The target was a bacterial protein containing the N-terminal domain of a type I restriction enzyme R protein. The site lay mainly toward its C-terminal end, where strands offered nonpolar side chains and exposed backbone, flanked by an acidic helix and a loop.

Target sequence: MPGQALQWFKTEEQEGKTRVFDPLRRRFVALTPEEEVRQKMLYLLVEHLKVPAGLLAVEYSVKVNGLDKRADAVVFGSDGSPLMIVECKAPSVKLTEDVLEQAVRYHSALRPKYLLLSNGAVMHCFKAEGQVLRPLDHLPDYAEMIG

Starting design, a 94-residue minibinder: MARSRGAALNPDGRFTAENIALSIALLTITYVKRGRLRESVRAGIRNPPGFPEAMDFLYDELKREDREALGAFLRIYDEVAREEGAPDFEAFRR

In silico complex, binder last:
Amino acid sequence: MPGQALQWFKTEEQEGKTRVFDPLRRRFVALTPEEEVRQKMLYLLVEHLKVPAGLLAVEYSVKVNGLDKRADAVVFGSDGSPLMIVECKAPSVKLTEDVLEQAVRYHSALRPKYLLLSNGAVMHCFKAEGQVLRPLDHLPDYAEMIG
Amino acid sequence: MARSRGAALNPDGRFTAENIALSIALLTITYVKRGRLRESVRAGIRNPPGFPEAMDFLYDELKREDREALGAFLRIYDEVAREEGAPDFEAFRR
């Protein structure tokens, strides 16, 4: 059965504010600089890295040391295991060790194979091997993530 | 023109050299500052892709910035290498 392609980067004006349609959450959200980075990242994950849209959760709730936190996105395997945690920041935010530390806290809770951090200009992709993160020279596509 | 280019990725989808260097730098600084060097050295010795570049960067950065920390780094590296039956840092860099 032919399916309808996801609509990316559809915008609207509401009360003088620009909103962007998020095809994964199926609603319009405020178009902030961070949201623009996030939407471009979601587009890349689904359309270029071939992550199934149904296995990409946006603003996913995670418990870290008993506290509720939200990861910007999590990629799942078909068995429900977390494969990649994604954190997006506005372009004006430097990706410092404090930002990586936040992602590492999600790693200790979810134990994903990969961490991806981006502010739109820089992308840090790490593979988690035990307690060590290793930098990658590429973004893994979904086949690689499940491999 | 340049404002629309994806600075992190080459057209073939691999990260640019500049982006990779920033990732290695961030990871290196994080490991040194968090005191997780022993665990990271052990894991890297066991599975080396990317690890040599991170360790070369760390060595050069500490040599330039903090000679006492360099000494601690080398001591820890050599201790872990000995435990793993791997070459010490001097031999590793050859």
């Amino acid at each position: 059965m032919p399916g309808q392609a996801l609509q990316w980067f559809k915008t609207e004006e509401q009360e003088g504010k620009t909103r962007v349609f998020d095809p994964l959450r199926r609603r319009f959200v405020a178009l902030t600089p961070e949201e623009e980075v996030r939407q471009k990242m979601l587009y890349l994950l689904v359309e270029h890295l071939k992550v199934p849209a149904g296995l990409l959760a946006v603003e996913y709730s995670v418990k870290v040391n008993g506290l509720d936190k939200r990861a910007d996105a999590v990629v799942f395997g078909s068995d429900g295991s977390p494969l990649m945690i994604v954190e997006c920041k506005a372009p004006s935010v430097k990706l410092t060790e404090d930002v990586l530390e936040q992602a590492v806290r999600y790693h200790s809770a979810l134990r994903p194979k990969y961490l991806l951090l981006s502010n739109g200009a820089v992308m840090h992709c790490f593979k988690a091997e035990g307690q060590v993160l290793r930098p990658l020279d590429h973004l893994p596509d979904y086949a690689e993530m499940i491999g | 023109m340049a404002r629309s280019r994806g600075a992190a990725l080459n057209p073939d989808g691999r990260f640019t050299a500049e982006n990779i260097a920033l990732s290695i730098a961030l990871l290196t600084i994080t490991y040194v500052k968090r005191g997780r060097l022993r665990e990271s050295v052990r894991a890297g010795i066991r599975n080396p892709p990317g690890f040599p570049e991170a360790m070369d960067f760390l060595y050069d950065e500490l040599k330039r910035e903090d000679r006492e920390a360099l000494g601690a780094f080398l001591r820890i590296y050599d201790e872990v290498a000995r435990e793993e039956g791997a070459p010490d840092f001097e031999a590793f860099r050859r």

Every structure and binding outcome described here was computed, not measured.

In the starting model, the binder's first helix lay across the target strand bearing Met123, His124 and Phe126, and its far end formed salt bridges with the target's Glu97 and Glu101. The binder loop preceding that helix met the target around Met123 and Asp137. Each step mutated the current lead, meaning the best design up to that point.

## Step 1: positions 7, 8, 30 and 48

Ala7→Ser + Ala8→Phe + Thr30→Val + Pro48→Tyr outperformed the starting design in silico. In the binder's loop, Ala8 had rested on the target's Val122 and Met123, and the larger phenylalanine covered Gly120 and Ala121 as well. Ser7, like the alanine before it, only grazed target Ala121. In the first helix, position 30 switched its contact from target Leu100 to Glu97, while Tyr48 in the second helix hydrogen-bonded to target Glu129, where proline had made no lasting contact.

Broader coverage plausibly helped, but no single mutation could be credited. All four were carried forward.

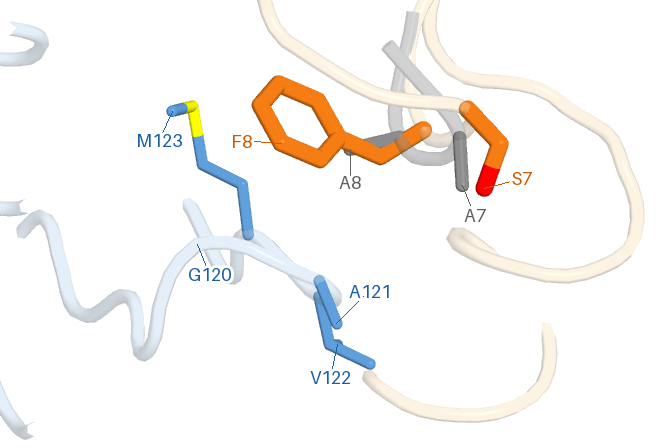
Ala8→Phe and Ala7→Ser beside target Gly120 to Met123, with old side chains in gray, new ones in orange and target residues in blue. Throughout, dashed lines are the polar contacts of just the one model drawn; some don't hold up in repeat predictions, and the text doesn't count them.

## Step 2: position 29

The calculation favored Ile29→Val, and this variant became the current lead. Both side chains leaned from the first helix onto target Glu97, but with the smaller valine the binder shifted. Binder Arg34 gained contact with target Val104, for example, while binder Leu9 left target Leu139. The benefit may have come from this resettling, since position 29 kept the same partner.

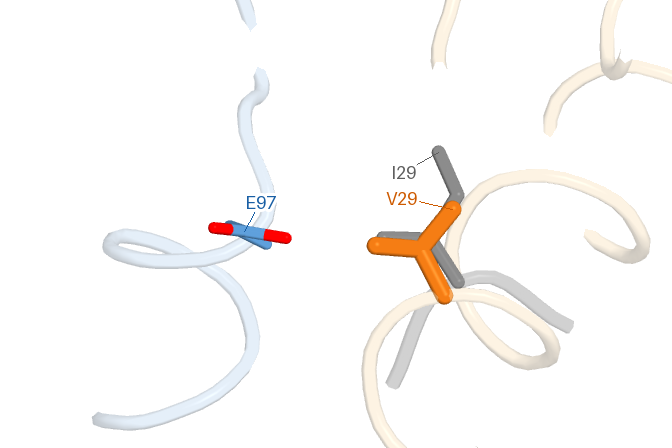
Ile29→Val next to the target's Glu97.

## Step 3: positions 2, 19, 27 and 33

Ala2→Val + Asn19→Thr + Leu27→Val + Lys33→Gln was far inferior by the score, and the binder could not be placed reliably. Ala2 had lacked a steady partner, but the others belonged to the first helix's binding face. Asn19 had hydrogen-bonded to the backbone of target Met123, Leu27 had nestled among target Leu100, Phe126, Leu133 and Arg134, and Lys33 had paired with target Glu97. Shorter reach, lost charge or both could have been responsible.

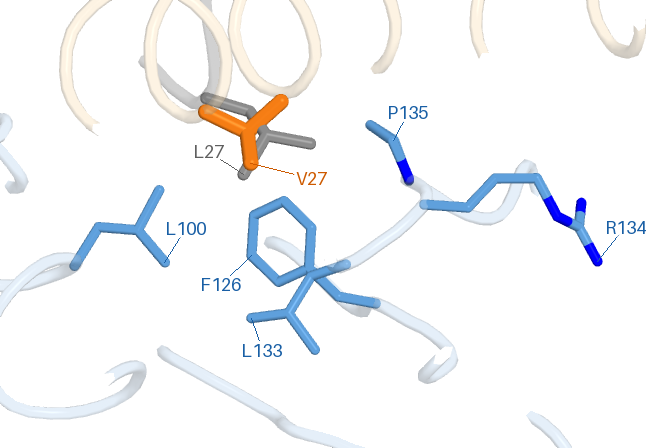
Leu27→Val among target Leu100, Phe126, Leu133, Arg134 and Pro135.

## Step 4: position 15

Phe15→Gly underperformed the current lead by a wide margin in silico. From the binder's loop, phenylalanine had lain against target Met123, Cys125 and Leu136 through Leu139, with a backbone hydrogen bond to Asp137. Glycine gave no dependable complex, probably because it removed the ring and loosened the backbone that made this bond.

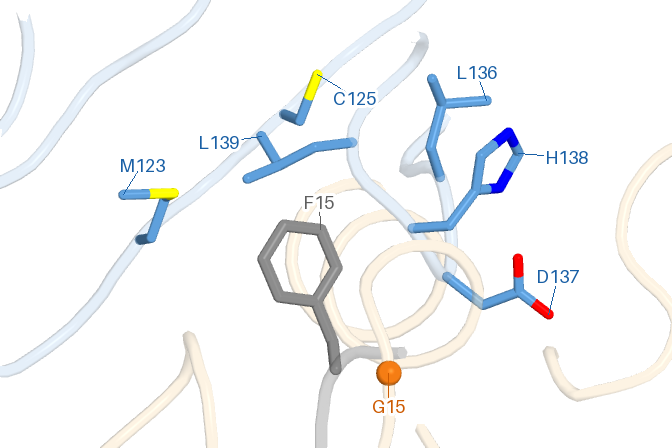
Phe15→Gly, overlaid on the earlier pose, with target Met123, Cys125 and Leu136 to Leu139.

## Step 5: position 47

Asn47→Asp was disfavored by the calculation. This second-helix asparagine had rested on target Arg134, whereas aspartate only brushed target Gln131. The binder moved, and its Arg36 lost contact with target Gln131 and Val132. An acid near an arginine might suggest a salt bridge, but no such pairing appeared.

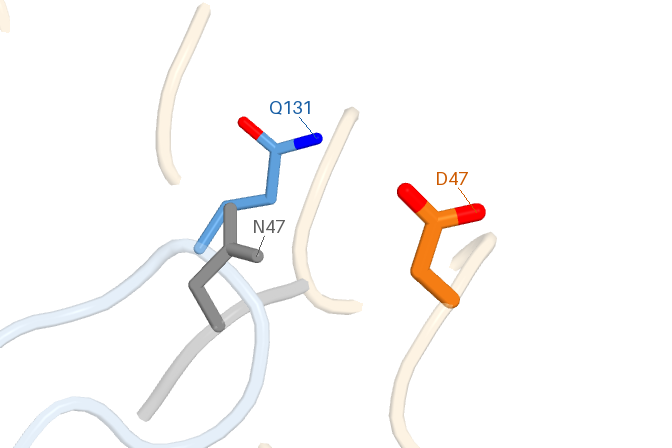
Asn47→Asp near target Gln131, with the old binder overlaid on the new pose.

## Step 6: position 31

By the score, Tyr31→Phe was far inferior. The tyrosine, in the first helix, had touched target Val132 and hydrogen-bonded to the backbone of Leu133. Phenylalanine contacted both residues but lacked the hydroxyl for that bond, and nearby packing was lost too. The hydroxyl therefore seemed to hold this end of the helix in register.

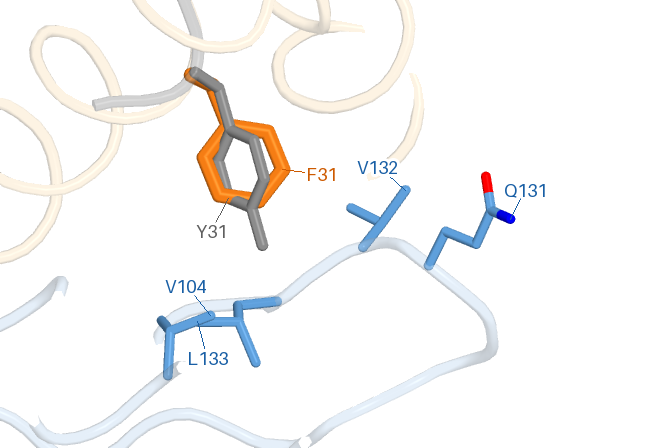
Tyr31→Phe with target Val104, Gln131, Val132 and Leu133.

## Step 7: position 40

Ser40→Arg underperformed in silico. The small serine in the second helix had sat against target Val132, but arginine found no stable partner. The binder shifted, separating its Ser23 from target Phe126 and its Val30 from target Leu100. Contacts gained elsewhere apparently did not offset the cost of accommodating a long, charged side chain.

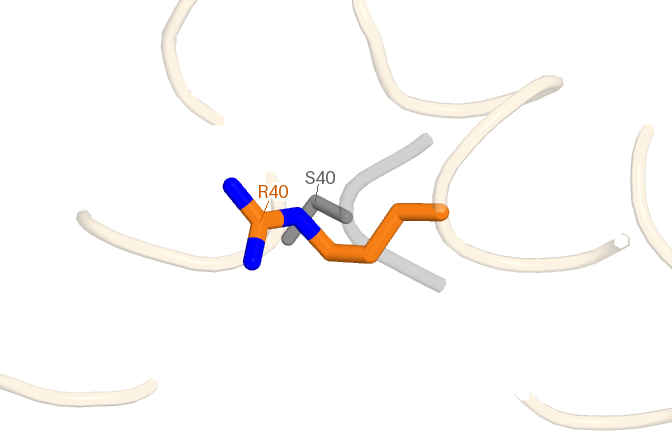
Ser40→Arg, with the old binder overlaid on the new pose and no target residue near enough to draw.

## Step 8: position 15

The calculation strongly disfavored Phe15→Lys and yielded no trustworthy placement. Lysine retained some hydrocarbon length, but its flexible chain and charged tip were presumably poor substitutes for a flat ring against target Met123, Cys125 and Leu139. Together with the glycine result, this suggested a need for well-fitted nonpolar bulk.

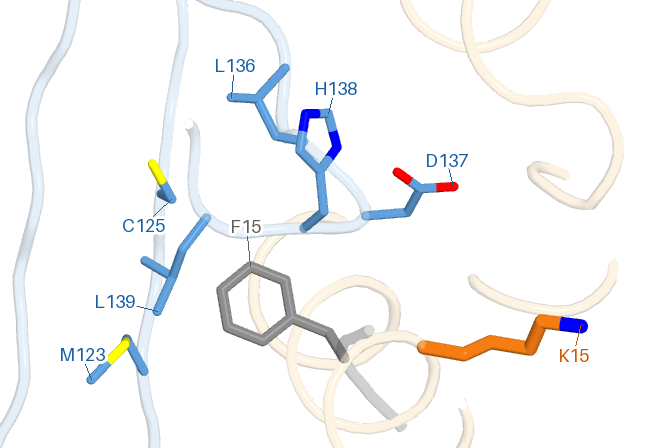
Phe15→Lys, superimposed on the earlier pose, facing target Met123, Cys125 and Leu136 to Leu139.

## Step 9: positions 14, 24, 26 and 34

Arg14→Pro + Ile24→Val + Leu26→Trp + Arg34→Gln greatly underperformed in silico, leaving the binding mode uncertain. Arg14 in the loop and Arg34 in the first helix had formed salt bridges with target Asp137 and Glu101, respectively. Ile24 had touched target Pro135, and Leu26 had fitted between the target's helix and strand. Lost charges, altered loop geometry and crowding by tryptophan were all possible causes.

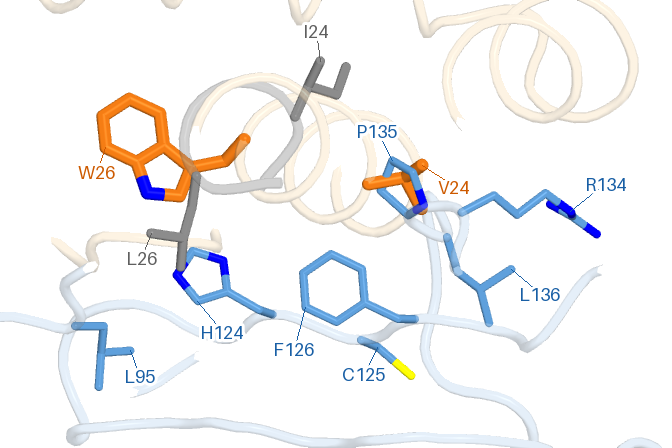
Leu26→Trp and Ile24→Val, overlaid on the earlier pose, near target Leu95, His124, Phe126 and Pro135.

## Step 10: position 26

Leu26→Arg proved far inferior by the score. From the middle of the first helix, leucine had contacted target Thr96, Glu97, Leu100 and His124. With arginine, no reliable complex emerged. Even beside an acid, this partly nonpolar space probably could not house such a large charged group.

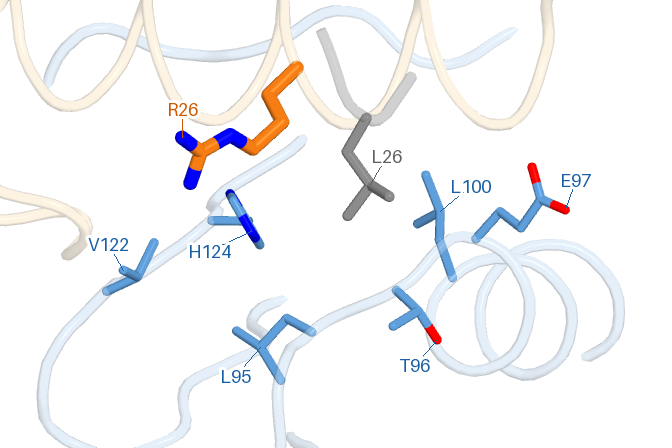
Leu26→Arg, laid over the earlier pose, among target Thr96, Glu97, Leu100 and His124.

## Step 11: positions 8, 15, 27 and 34

Phe8→Leu + Phe15→Tyr + Leu27→Phe + Arg34→His was heavily disfavored by the calculation, and the binder's position became uncertain. The loop mutations altered the rings that had covered target Met123 and its neighbors. The helix mutations added bulk beside target Phe126 and removed the arginine paired with target Glu101. Each looked fairly conservative, but together they may have spoiled a close fit.

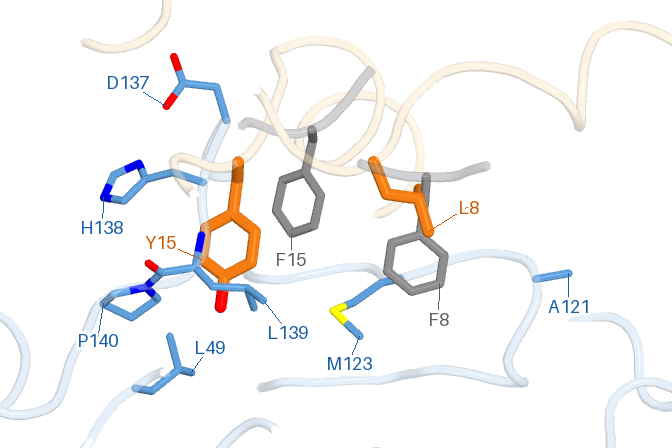
Phe15→Tyr and Phe8→Leu, overlaid on the earlier pose, near target Ala121, Met123 and Asp137 to Pro140.

## Step 12: position 39

Glu39→Val was superior by the score and joined the mutations from steps 1 and 2 in the current lead. Both residues contacted target Val132 from the second helix, but valine offered a nonpolar partner, probably a better match than a carboxylate. Elsewhere, binder Leu27 regained target Pro135, while binder Arg34 and Arg36 lost their packing against target Val104 and Gln131, respectively.

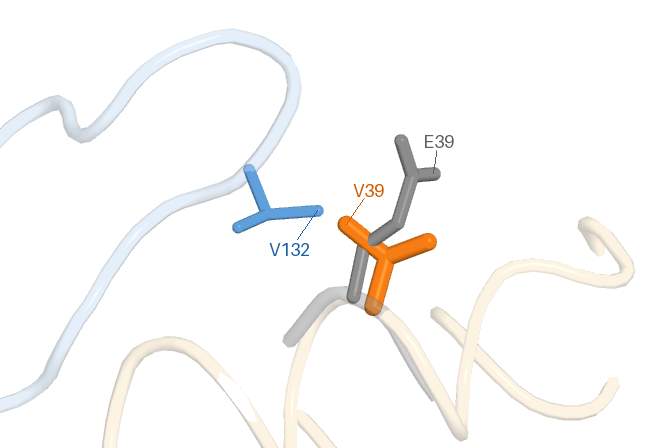
Glu39→Val against the target's Val132.

## Step 13: positions 3, 8, 27 and 34

In silico, Arg3→Tyr + Phe8→Tyr + Leu27→Arg + Arg34→Gly underperformed severely and gave no credible pose. Leu27 had lain against target Phe126, Leu133 and Pro135, a nonpolar patch likely to resist a charge. The blame could not be isolated, however. Arg3 and Phe8 had also made contacts, with target Phe9 and Gly120 to Met123 respectively, and glycine may have destabilized the helix even though Arg34 had only skimmed the target.

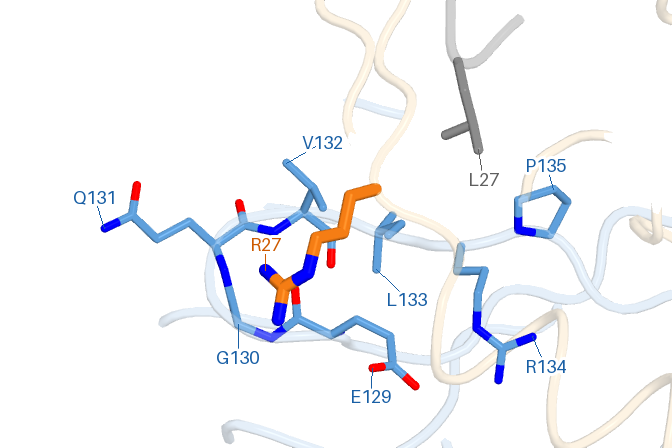
Leu27→Arg, superimposed on the earlier pose, alongside target Glu129 to Pro135.

## Step 14: positions 3, 30, 33 and 34

The calculation strongly disfavored Arg3→Lys + Val30→Gln + Lys33→Val + Arg34→Ala, with no convincing placement. Besides changing the loop's partner for target Phe9, this set remade the surface facing the target's acidic helix. Val30 had packed against target Glu97 and Leu100, and Lys33 had formed a salt bridge with Glu97. Losing nonpolar packing and positive charge together was a plausible explanation.

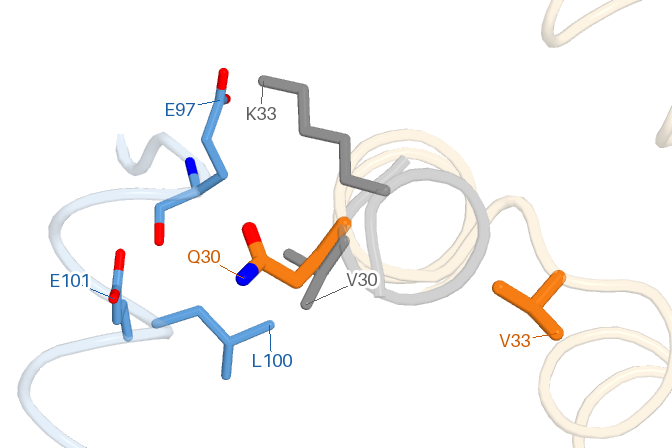
Val30→Gln and Lys33→Val opposite target Glu97, Leu100 and Glu101.

## Step 15: position 9

Leu9→Phe was far inferior to the current lead by the score. This loop leucine had no persistent target contact, whereas phenylalanine reached target Leu139. Meanwhile, binder Arg3 lost touch with target Phe9. That modest exchange did not explain so large a drop.

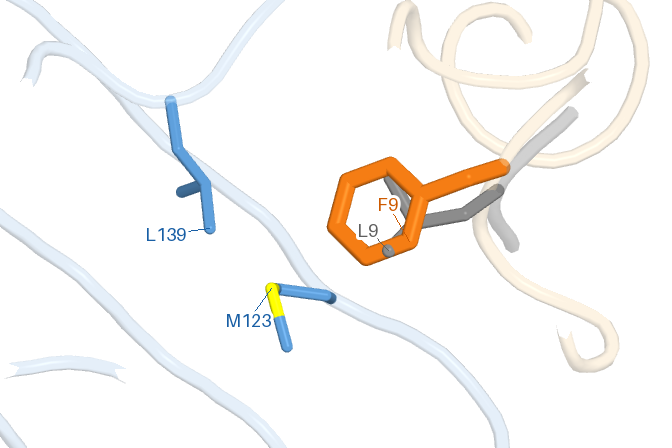
Leu9→Phe near target Met123 and Leu139.

## Step 16: position 33

Lys33→Glu underperformed sharply in silico, and no dependable pose remained. The first-helix lysine had formed a salt bridge with target Glu97. Reversing its charge presumably turned attraction into repulsion, although this did not reveal the cost of simply neutralizing it.

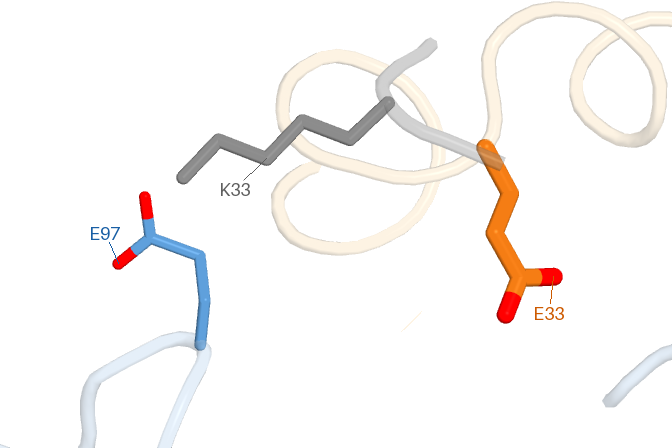
Lys33→Glu, overlaid on the earlier pose, opposite target Glu97.

## The resulting design

The best design was the lead from step 12, carrying Ala7→Ser + Ala8→Phe + Ile29→Val + Thr30→Val + Glu39→Val + Pro48→Tyr. It was far superior to the start by the score, and its interface was predicted with confidence. In that model, Ser7 hydrogen-bonded to the backbone of target Ala121, while Val29 and Tyr48 were no longer among the steady contacts.

Final sequence: MARSRGSFLNPDGRFTAENIALSIALLTVVYVKRGRLRVSVRAGIRNYPGFPEAMDFLYDELKREDREALGAFLRIYDEVAREEGAPDFEAFRR

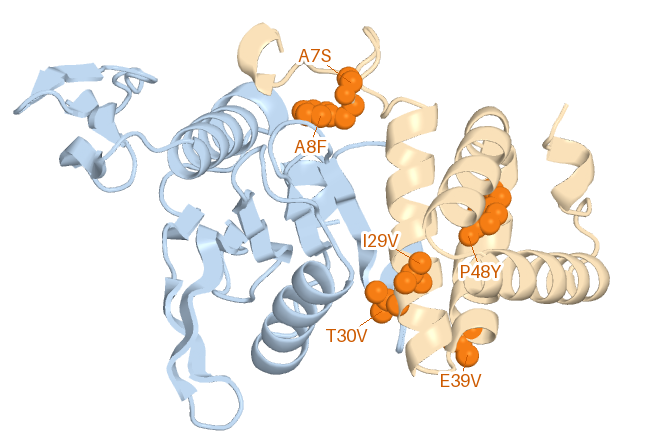
The final complex, with the target in pale blue, the binder in pale orange and side chains that differ from the start as orange spheres.

## What the predictions favored

The predictions favored a binder helix with aliphatic side chains on its binding face: Leu26 and Val30 against target Glu97 and Leu100, and Leu27 against target Phe126, Leu133 and Pro135. In the binder's loop, they favored phenylalanine at position 15, between target Met123 and Leu139. Phe8 extended that surface, though it was never tested alone. In the second helix, compact uncharged residues, Val39 and Ser40, suited target Val132.

Polar contacts framed this packing. Single mutations supported a tyrosine at binder position 31, bonded to the backbone of target Leu133, and lysine over glutamate at position 33, facing target Glu97. The binder's Arg14, Asn19 and Ser23 also kept their bonds to target Asp137, Met123 and His124, respectively.

The predictions argued against glycine or lysine at binder position 15, arginine at 26 or 40, an acid at 33 or 47, and phenylalanine at 9 or 31. Every combination that replaced Leu27 was also strongly disfavored. Overall, they favored preserving the central packing and backbone hydrogen bonds while adjusting the residues around them.